Biochemist: The starting design is an antibody Fv against a bacterial helix-turn-helix domain-containing protein.

Target: MTEHTQNTIQTKKALTVNEASEYTGIGRNNLRKLITWQKIPVIRIGNKILIRSEVLDQFLKKNEGHNLKNKYEVIAV

Starting design: VH: EVQLVQSGPELKKPGASVKVSCKASGYTFTTYEINWVRQAPGQGLEWMGWISTNFGDTTYADDFKGRFVFSLDTSVSTAYLQISSLKAEDTAVYYCERRNNVVNWGQGTLVTVSS VL: DIQVTQSPSSLSASVGDRVTITCITSTDINSLLNWYQQKPGKVPKLLISGKNTLQPGVPSRFSGSGSGTDFTLTISSLQPEDVATYYCLQLKGDTATFGQGTKVEIK

Modelled complex:
């Protein structure tokens, strides 16, 4: 992963699940579960899911010290 | 203000079906899961399960796998509970509950099953 | 299977008494237990989340404690408006289980 790639992703306001996974370090399957558990709000464009980068920043901050694999430990944004 | 308004009371015979509705307002419906909770007359609360309002994924408590089906109509911000093959022991108040960092309850729907 | 044993099933106490209600879970739930109050004829109300976090507007005489498998709701000085049935809710995995409830009455 280069700084150029991270900077490009960080300037995006809305990320796909794959981009959000790279941005946060959370695995894609875990992110999809977090979305299904409605802990992370999303924007839909047809079948596409987008997540605002600001939302991901807030999510990571709120969940310091929490196990993101455990539904009820996760604090919703 | 957040509100969950449920459909009115139902009187049914054994073997029939019922569909309870839970209409949400005051927030974006697809951002918070809906839980269903049952309370038989004079009895305690029973958690039945939840439905994801963004994908429609469901989880049912063990005692509610089978005849109990959660569904959604996101175009009208409404969650549904359908109970098939009604039995007398299904007589209860059924609550919908929006769950997040805080909790909001519907007013409950009494379903009475009697011969 | 997750099992929750709530005790006592009912109690009667005087105004001003300290009241203690206990939930014991079948497995360690890492402090993921909520407490609900249901007054007669009303919908349930969340009092305490995550073992010990008091919800806004809930009187400070209510407190939660415990860890591992043993959890306690305490009312430090019972008031007449506390007549209700109290439920714990065990949260584990993506499921939940209510305790059987404790009916609190005034002598």
């Amino acid at each position: 992963m280069t700084e150029h790639t991270q900077n490009t992703i960080q300037t995006k306001k809305a990320l796909t699940v794959n981009e959000a996974s790279e941005y946060t370090g959370i695995g894609r399957n875990n992110l999809r579960k977090l979305i299904t558990w409605q802990k992370i709000p999303v924007i839909r464009i047809g079948n596409k899911i987008l997540i605002r980068s600001e939302v991901l920043d807030q999510f990571l901050k709120k969940n310091e010290g929490h196990n993101l694999k455990n539904k009820y430990e996760v604090i919703a944004v | 203000e957040v509100q969950l308004v449920q459909s009115g009371p139902e009187l049914k015979k054994p073997g029939a079906s019922v569909k309870v509705s839970c209409k949400a307002s005051g927030y974006t419906f697809t951002t918070y899961e809906i839980n269903w909770v049952r309370q038989a007359p004079g009895q305690g609360l029973e958690w039945m399960g939840w439905i994801s309002t963004n994908f429609g994924d469901t989880t049912y408590a063990d005692d509610f796998k089978g005849r109990f089906v959660f569904s959604l109509d996101t175009s009208v911000s409404t969650a549904y509970l359908q109970i098939s093959s009604l039995k007398a022991e299904d007589t209860a108040v059924y609550y919908c509950e929006r769950r997040n960092n805080v909790v909001n309850w519907g007013q409950g729907t009494l379903v009475t099953v009697s011969s | 299977d997750i099992q929750v044993t709530q005790s006592p099933s009912s109690l009667s106490a005087s105004v001003g008494d300290r009241v203690t209600i206990t939930c014991i879970t079948s497995t360690d739930i890492n402090s993921l237990l909520n407490w609900y109050q249901q007054k007669p004829g009303k919908v349930p109300k969340l009092l305490i989340s995550g073992k010990n976090t008091l919800q806004p507007g809930v009187p400070s005489r209510f407190s939660g404690s415990g860890s591992g498998t043993d959890f306690t709701l305490t009312i430090s000085s019972l008031q007449p408006e506390d007549v209700a049935t109290y439920y714990c809710l065990q949260l584990k995995g993506d499921t939940a289980t209510f305790g059987q409830g404790t009916k609190v009455e005034i002598k």

How does it sit?

Structural biologist: All structures and outcomes here are model predictions, untested by experiment. Numbering is sequential along each chain; binder residues carry VH or VL, and the rest are the target's. VH Thr30, VH Glu33 and VH Thr53 hydrogen-bond to Gln38, in a loop. VH Glu33 also salt-bridges Lys71, and VH Trp50 lies against Trp37 and Lys71. CDR-H3 reaches Ala76, while VL meets Tyr72 and Glu73.

Biochemist: Which way does binding move with VH p.Glu33Trp plus VL p.Asp94Gly?

Structural biologist: Sharply downward, in the prediction. VH Glu33 in CDR-H1 held Gln38 and Lys71, and the VL Asp94 backbone in CDR-L3 bonded to Tyr72. The variant has no reliable placement, so blaming the missing charge or added bulk is guesswork.

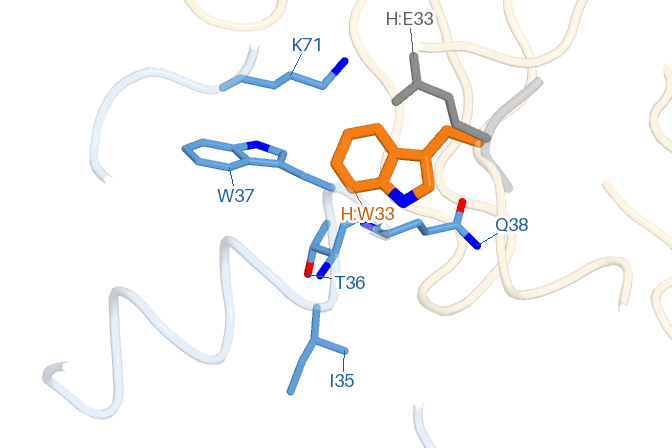
VH p.Glu33Trp overlaid on the earlier pose near Trp37, Gln38 and Lys71, with the old side chain gray, the new orange and target residues blue. The close-ups each come from a single predicted structure, whose polar contacts are dashed; the text counts only contacts that most of the models share.

Biochemist: Briefly: VH p.Asp57Thr and binding?

Structural biologist: A predicted improvement, making this the incumbent. Both residues rest against Thr36 from CDR-H2, and VH Ser52 now packs against Gln38. An uncharged side chain probably costs less to shield from water there.

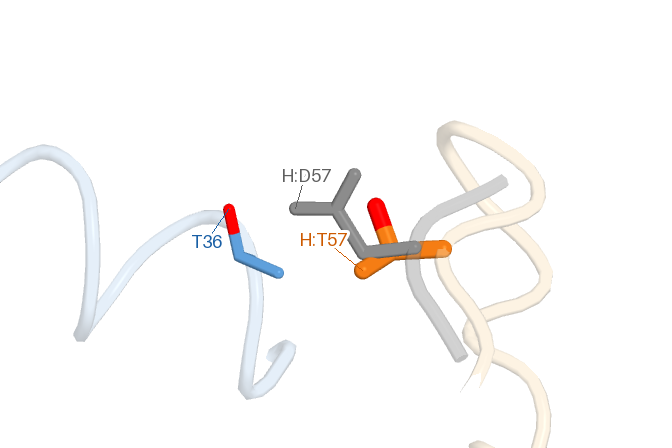
VH p.Asp57Thr beside Thr36.

Biochemist: Do VH p.Ser52Met and VL p.Asn30Ser together help or harm?

Structural biologist: They harm predicted binding. Methionine extends a Gln38 contact to Thr36, Trp37 and Lys71, but VH Trp50 loses Trp37 and VH Asn54 loses Arg44, suggesting crowding in CDR-H2. The CDR-L1 edit gives up only a glancing touch on Asn70.

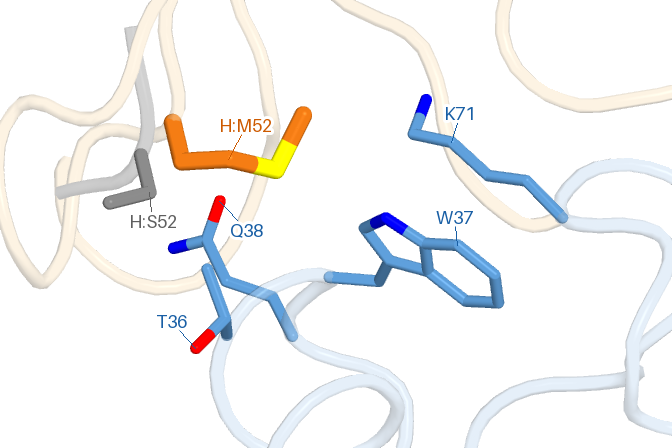
VH p.Ser52Met with Thr36, Trp37, Gln38 and Lys71.

Biochemist: Should I prioritize VH p.Thr31Arg with VH p.Thr57Ile?

Structural biologist: Yes, predicted binding rises, and this becomes the incumbent. In CDR-H1, threonine only grazed Gln38; the longer arginine lies against Pro41 and hydrogen-bonds to the Val77 backbone. Isoleucine keeps the Thr36 contact with a more hydrophobic surface. Either could contribute.

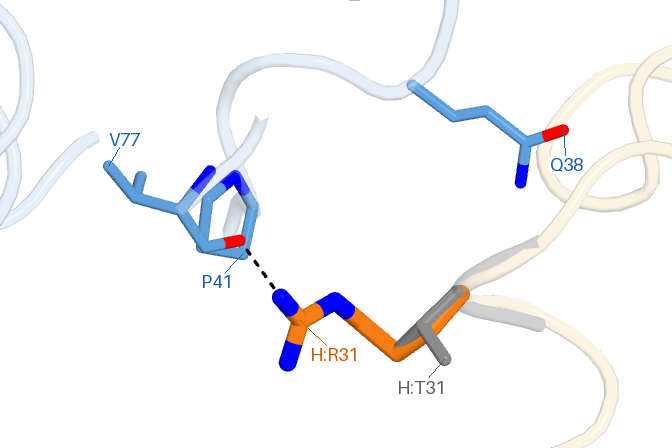
VH p.Thr31Arg with Gln38, Pro41 and Val77.

Biochemist: What direction does binding take with VH p.Thr30Asn and VH p.Phe55Lys?

Structural biologist: Downward, by the model. VH position 30 keeps its backbone bond to Gln38. In CDR-H2, lysine exchanges phenylalanine's packing on Ile35, Arg44 and Ile49 for a hydrogen bond and packing with Thr36, while VH Asn54 loses Arg44. Positive charge near that arginine may be unwelcome.

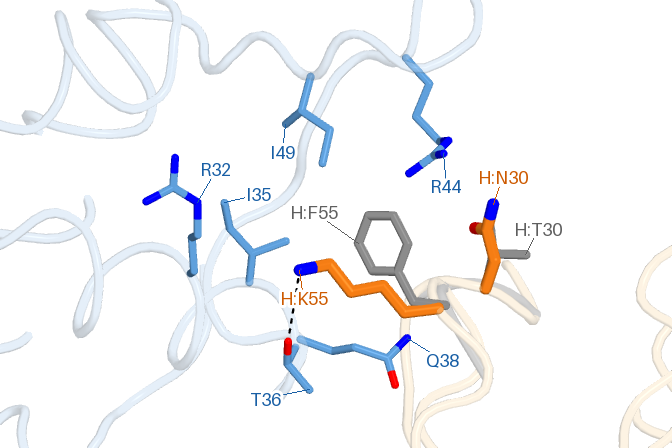
VH p.Phe55Lys and VH p.Thr30Asn with Ile35, Thr36, Gln38, Arg44 and Ile49.

Biochemist: In brief, VH p.Phe55Pro with VH p.Asn100Tyr?

Structural biologist: They greatly impair predicted binding. Proline retains only Arg44 of phenylalanine's partners. In CDR-H3, tyrosine leans on Ala76, replacing hydrogen bonds to Lys39 and the Gln38 backbone, and VH Asn101 loses its Ala76 bond. With two loops disturbed, neither edit can be singled out.

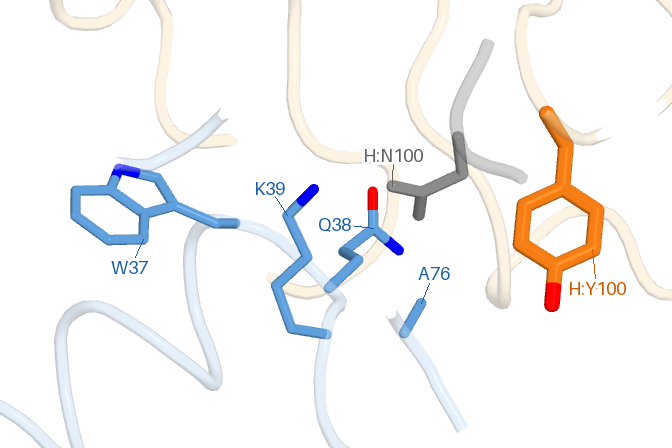
VH p.Asn100Tyr with Gln38, Lys39 and Ala76.

Biochemist: Tell me plainly whether VH p.Tyr32Thr with VH p.Ser52Leu helps or harms.

Structural biologist: It is predicted to harm. VH position 32 skims Gln38 either way. Leucine swaps Gln38 for Thr36 and Trp37, and again VH Trp50 loses Trp37 and VH Asn54 loses Arg44. The resemblance to methionine suggests that VH position 52 has little room.

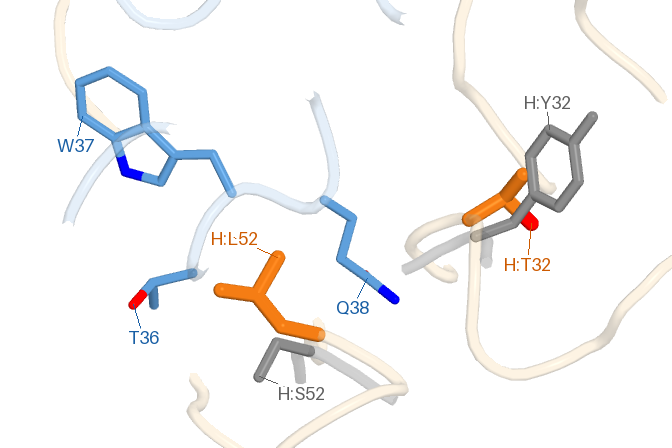
VH p.Ser52Leu and VH p.Tyr32Thr with Thr36, Trp37 and Gln38.

Biochemist: Is VL p.Asn30Asp worth prioritizing?

Structural biologist: No, predicted binding falls. Asparagine had no stable contact in the incumbent. Aspartate gains a hydrogen bond to Asn70, but VL Leu32 shifts from Tyr72 to Asn70, and the lost aromatic packing may outweigh the gains.

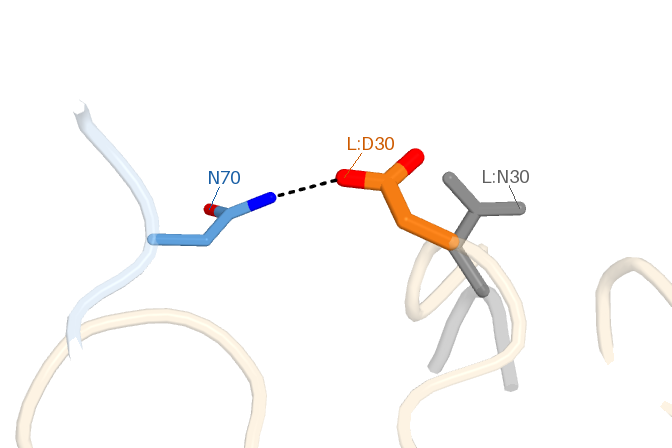
VL p.Asn30Asp beside Asn70.

Biochemist: Which way for VH p.Asn54Ser plus VL p.Lys92Arg?

Structural biologist: Predicted binding deteriorates. In CDR-H2, asparagine bonded to the Ile35 backbone and packed against Gln38; serine, perhaps too short, keeps only the backbone bond to Arg44. VL position 92 just brushes Tyr72 before and after.

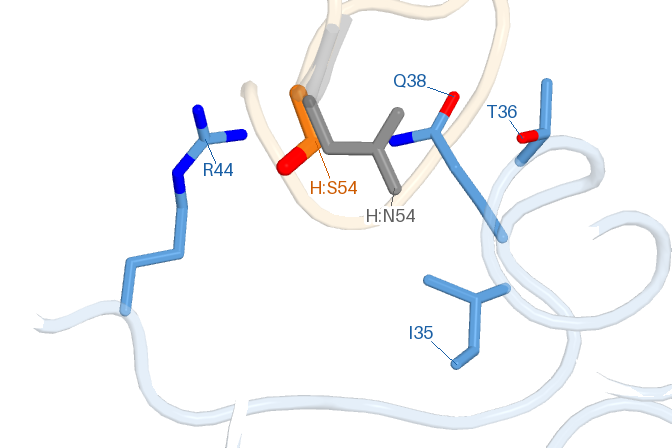
VH p.Asn54Ser with Ile35, Gln38 and Arg44.

Biochemist: Briefly, what about VH p.Arg99His?

Structural biologist: Essentially no predicted effect. This CDR-H3 arginine had no persistent contact and histidine only grazes Tyr72, so the position seems peripheral.

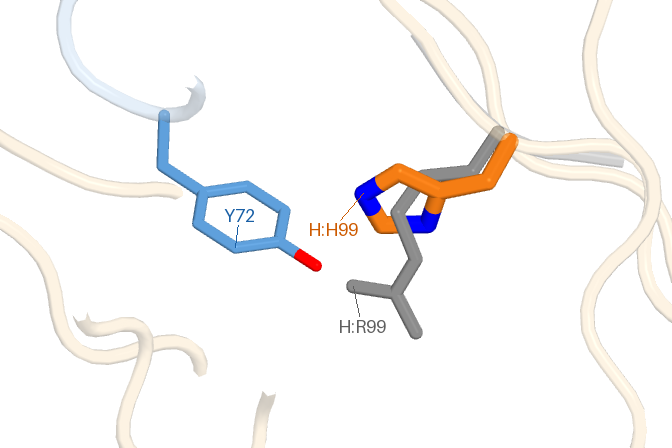
VH p.Arg99His near Tyr72.

Biochemist: Help or harm from VH p.Asn101Gly with VL p.Asp94Met?

Structural biologist: Neither, really, in the model. Glycine surrenders the hydrogen bond and packing with Ala76, and VH Asn100 loses Lys39. Methionine replaces a backbone bond to Tyr72 with packing on Trp37 and Lys71. Loss and gain may cancel.

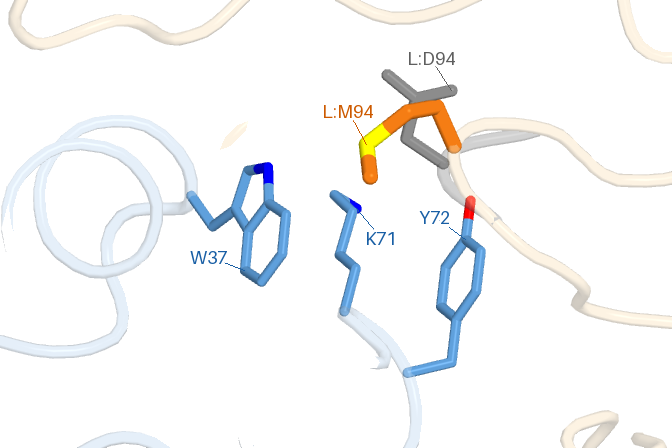
VL p.Asp94Met with Trp37, Lys71 and Tyr72.

Biochemist: Should VH p.Asn54Leu be a priority?

Structural biologist: No particular reason; predicted binding is about unchanged. Leucine drops the Ile35 hydrogen bond but keeps Gln38 and Arg44 and adds Val42. Being close to asparagine in size, it may compensate through hydrophobic packing.

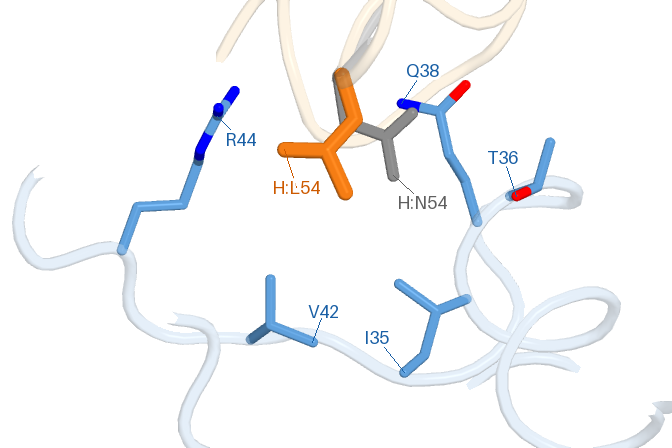
VH p.Asn54Leu with Ile35, Gln38, Val42 and Arg44.

Biochemist: Where does binding go with VH p.Thr30Ile and VH p.Asn54Thr?

Structural biologist: Down, the model says. Isoleucine preserves the backbone bond to Gln38. Threonine hydrogen-bonds to Gln38 but loses the packing against it and the Ile35 bond, which fits a need for more reach, though the edits aren't separated.

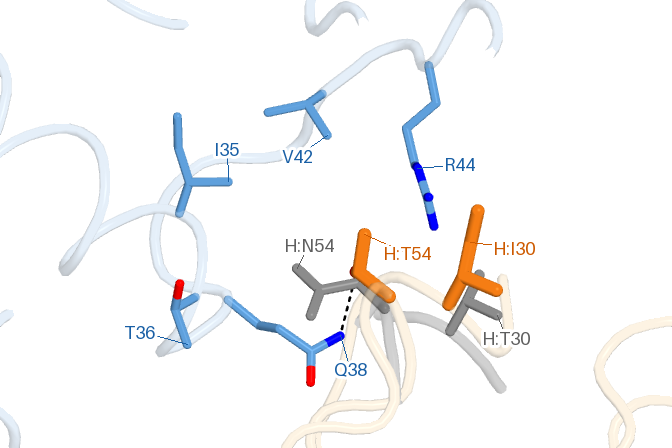
VH p.Asn54Thr and VH p.Thr30Ile with Ile35, Gln38 and Arg44.

Biochemist: The short answer on VH p.Thr53Val with VH p.Asn54Asp?

Structural biologist: A large predicted impairment. Valine lacks the hydroxyl that bonded to Gln38 from CDR-H2, and VH Glu33 loses its Gln38 bond too. Aspartate salt-bridges Arg44 but abandons Ile35 and Gln38. The new charge pair apparently cannot cover those losses.

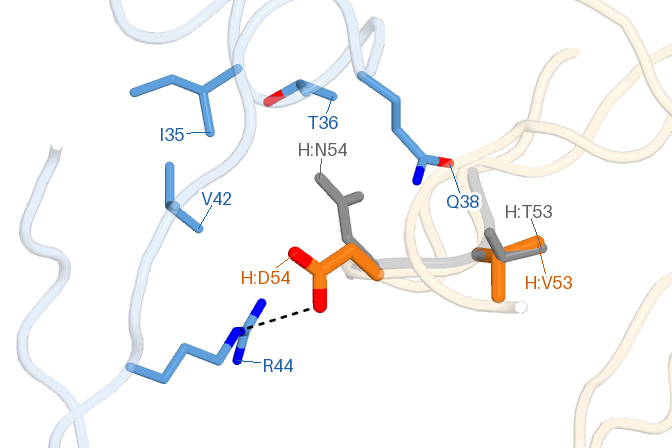
VH p.Asn54Asp and VH p.Thr53Val with Ile35, Gln38 and Arg44.

Biochemist: Does VH p.Thr53Pro help or harm?

Structural biologist: It badly harms predicted binding. With neither a hydroxyl nor a backbone NH, proline merely rests against Gln38 where threonine made hydrogen bonds. VH Thr30 and VH Glu33 lose theirs as well, and new ones from VH Ser52 and VH Asn54 seem poor substitutes.

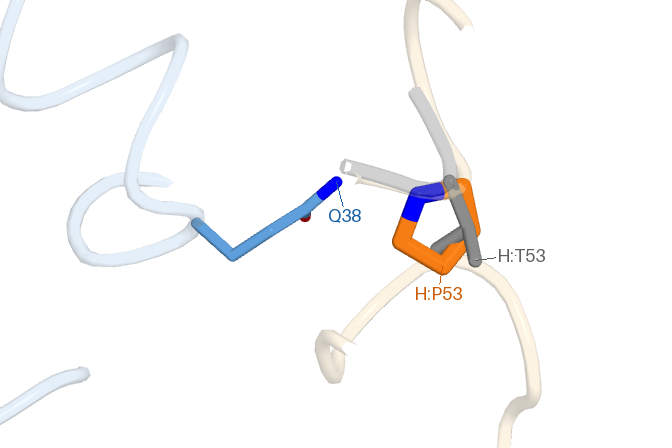
VH p.Thr53Pro beside Gln38.

Biochemist: Would you prioritize VH p.Asn54Gly with VH p.Asn101Gly?

Structural biologist: No, predicted binding falls steeply. The first glycine keeps only the backbone bond to Arg44, shedding Ile35 and Gln38; the second lets go of Ala76. Both loops lose side-chain contacts and may become floppier, now without VL Met94 as a possible offset.

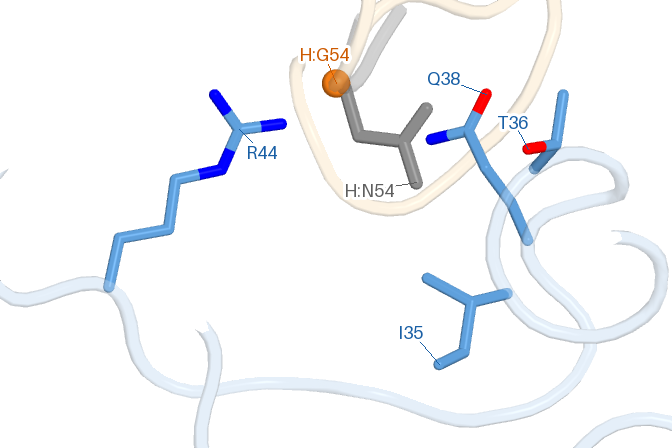
VH p.Asn54Gly with Ile35, Gln38 and Arg44.

Biochemist: Which direction for VH p.Phe55Asn plus VL p.Asp94Glu?

Structural biologist: Upward in the prediction, giving a new incumbent. Asparagine leaves Ile35, Arg44 and Ile49 to bond and pack with Thr36, as lysine did, but without the charge. Glutamate, one carbon longer than aspartate, trades the Tyr72 backbone bond for a salt bridge to Lys33, a hydrogen bond to Trp37 and packing on Trp37 and Lys71. That reach could explain the gain, but neither edit is isolated.

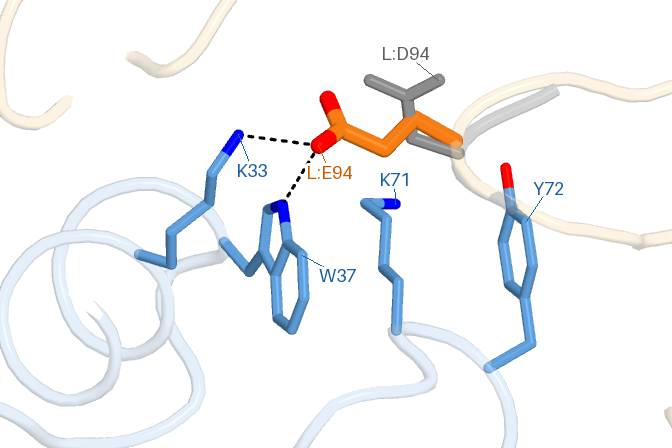
VL p.Asp94Glu with Lys33, Trp37, Lys71 and Tyr72.

Biochemist: Which design is best overall?

Structural biologist: That one, with a confidently modelled interface and far better predicted binding than the start. It carries VH p.Thr31Arg, VH p.Phe55Asn, VH p.Asp57Ile (by way of threonine) and VL p.Asp94Glu.

Final design: VH: EVQLVQSGPELKKPGASVKVSCKASGYTFTRYEINWVRQAPGQGLEWMGWISTNNGITTYADDFKGRFVFSLDTSVSTAYLQISSLKAEDTAVYYCERRNNVVNWGQGTLVTVSS VL: DIQVTQSPSSLSASVGDRVTITCITSTDINSLLNWYQQKPGKVPKLLISGKNTLQPGVPSRFSGSGSGTDFTLTISSLQPEDVATYYCLQLKGETATFGQGTKVEIK

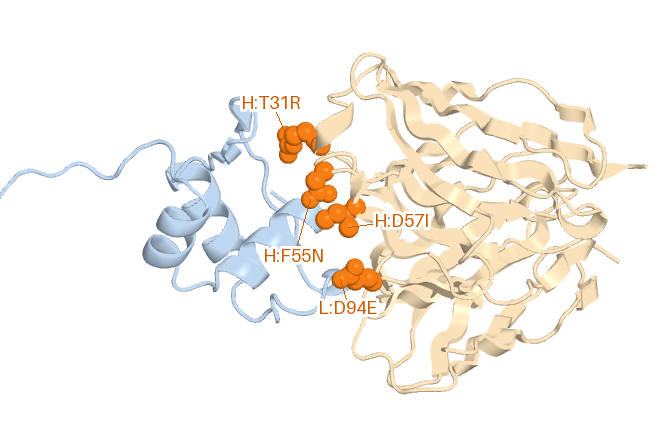
The final complex, with the target pale blue, the binder pale orange and side chains that differ from the start as orange spheres.

Biochemist: So what does this target want?

Structural biologist: The predictions favor a hydrogen-bond network around Gln38, built from VH Thr53 and the backbones of VH Thr30 and VH Glu33. Around Thr36 they favor uncharged residues: small at VH 52, polar at VH 55, and threonine or isoleucine at VH 57. VH 54 suits a medium-sized side chain that packs against Gln38, either asparagine or leucine.

The favored design also sets acids against the lysines, VH Glu33 to Lys71 and VL Glu94 to Lys33, keeps VH Trp50 on Trp37 and VL Leu91 on Tyr72, and reaches Pro41 and Val77 with VH Arg31. Since many edits came in pairs, several of these preferences are inferences.

The predictions argue against proline at VH 53 and aspartate at VL 30 and, less directly, against bulk at VH 52, short side chains at VH 54 and tryptophan at VH 33. Above all, they disfavor new contacts bought by disturbing the network around Gln38.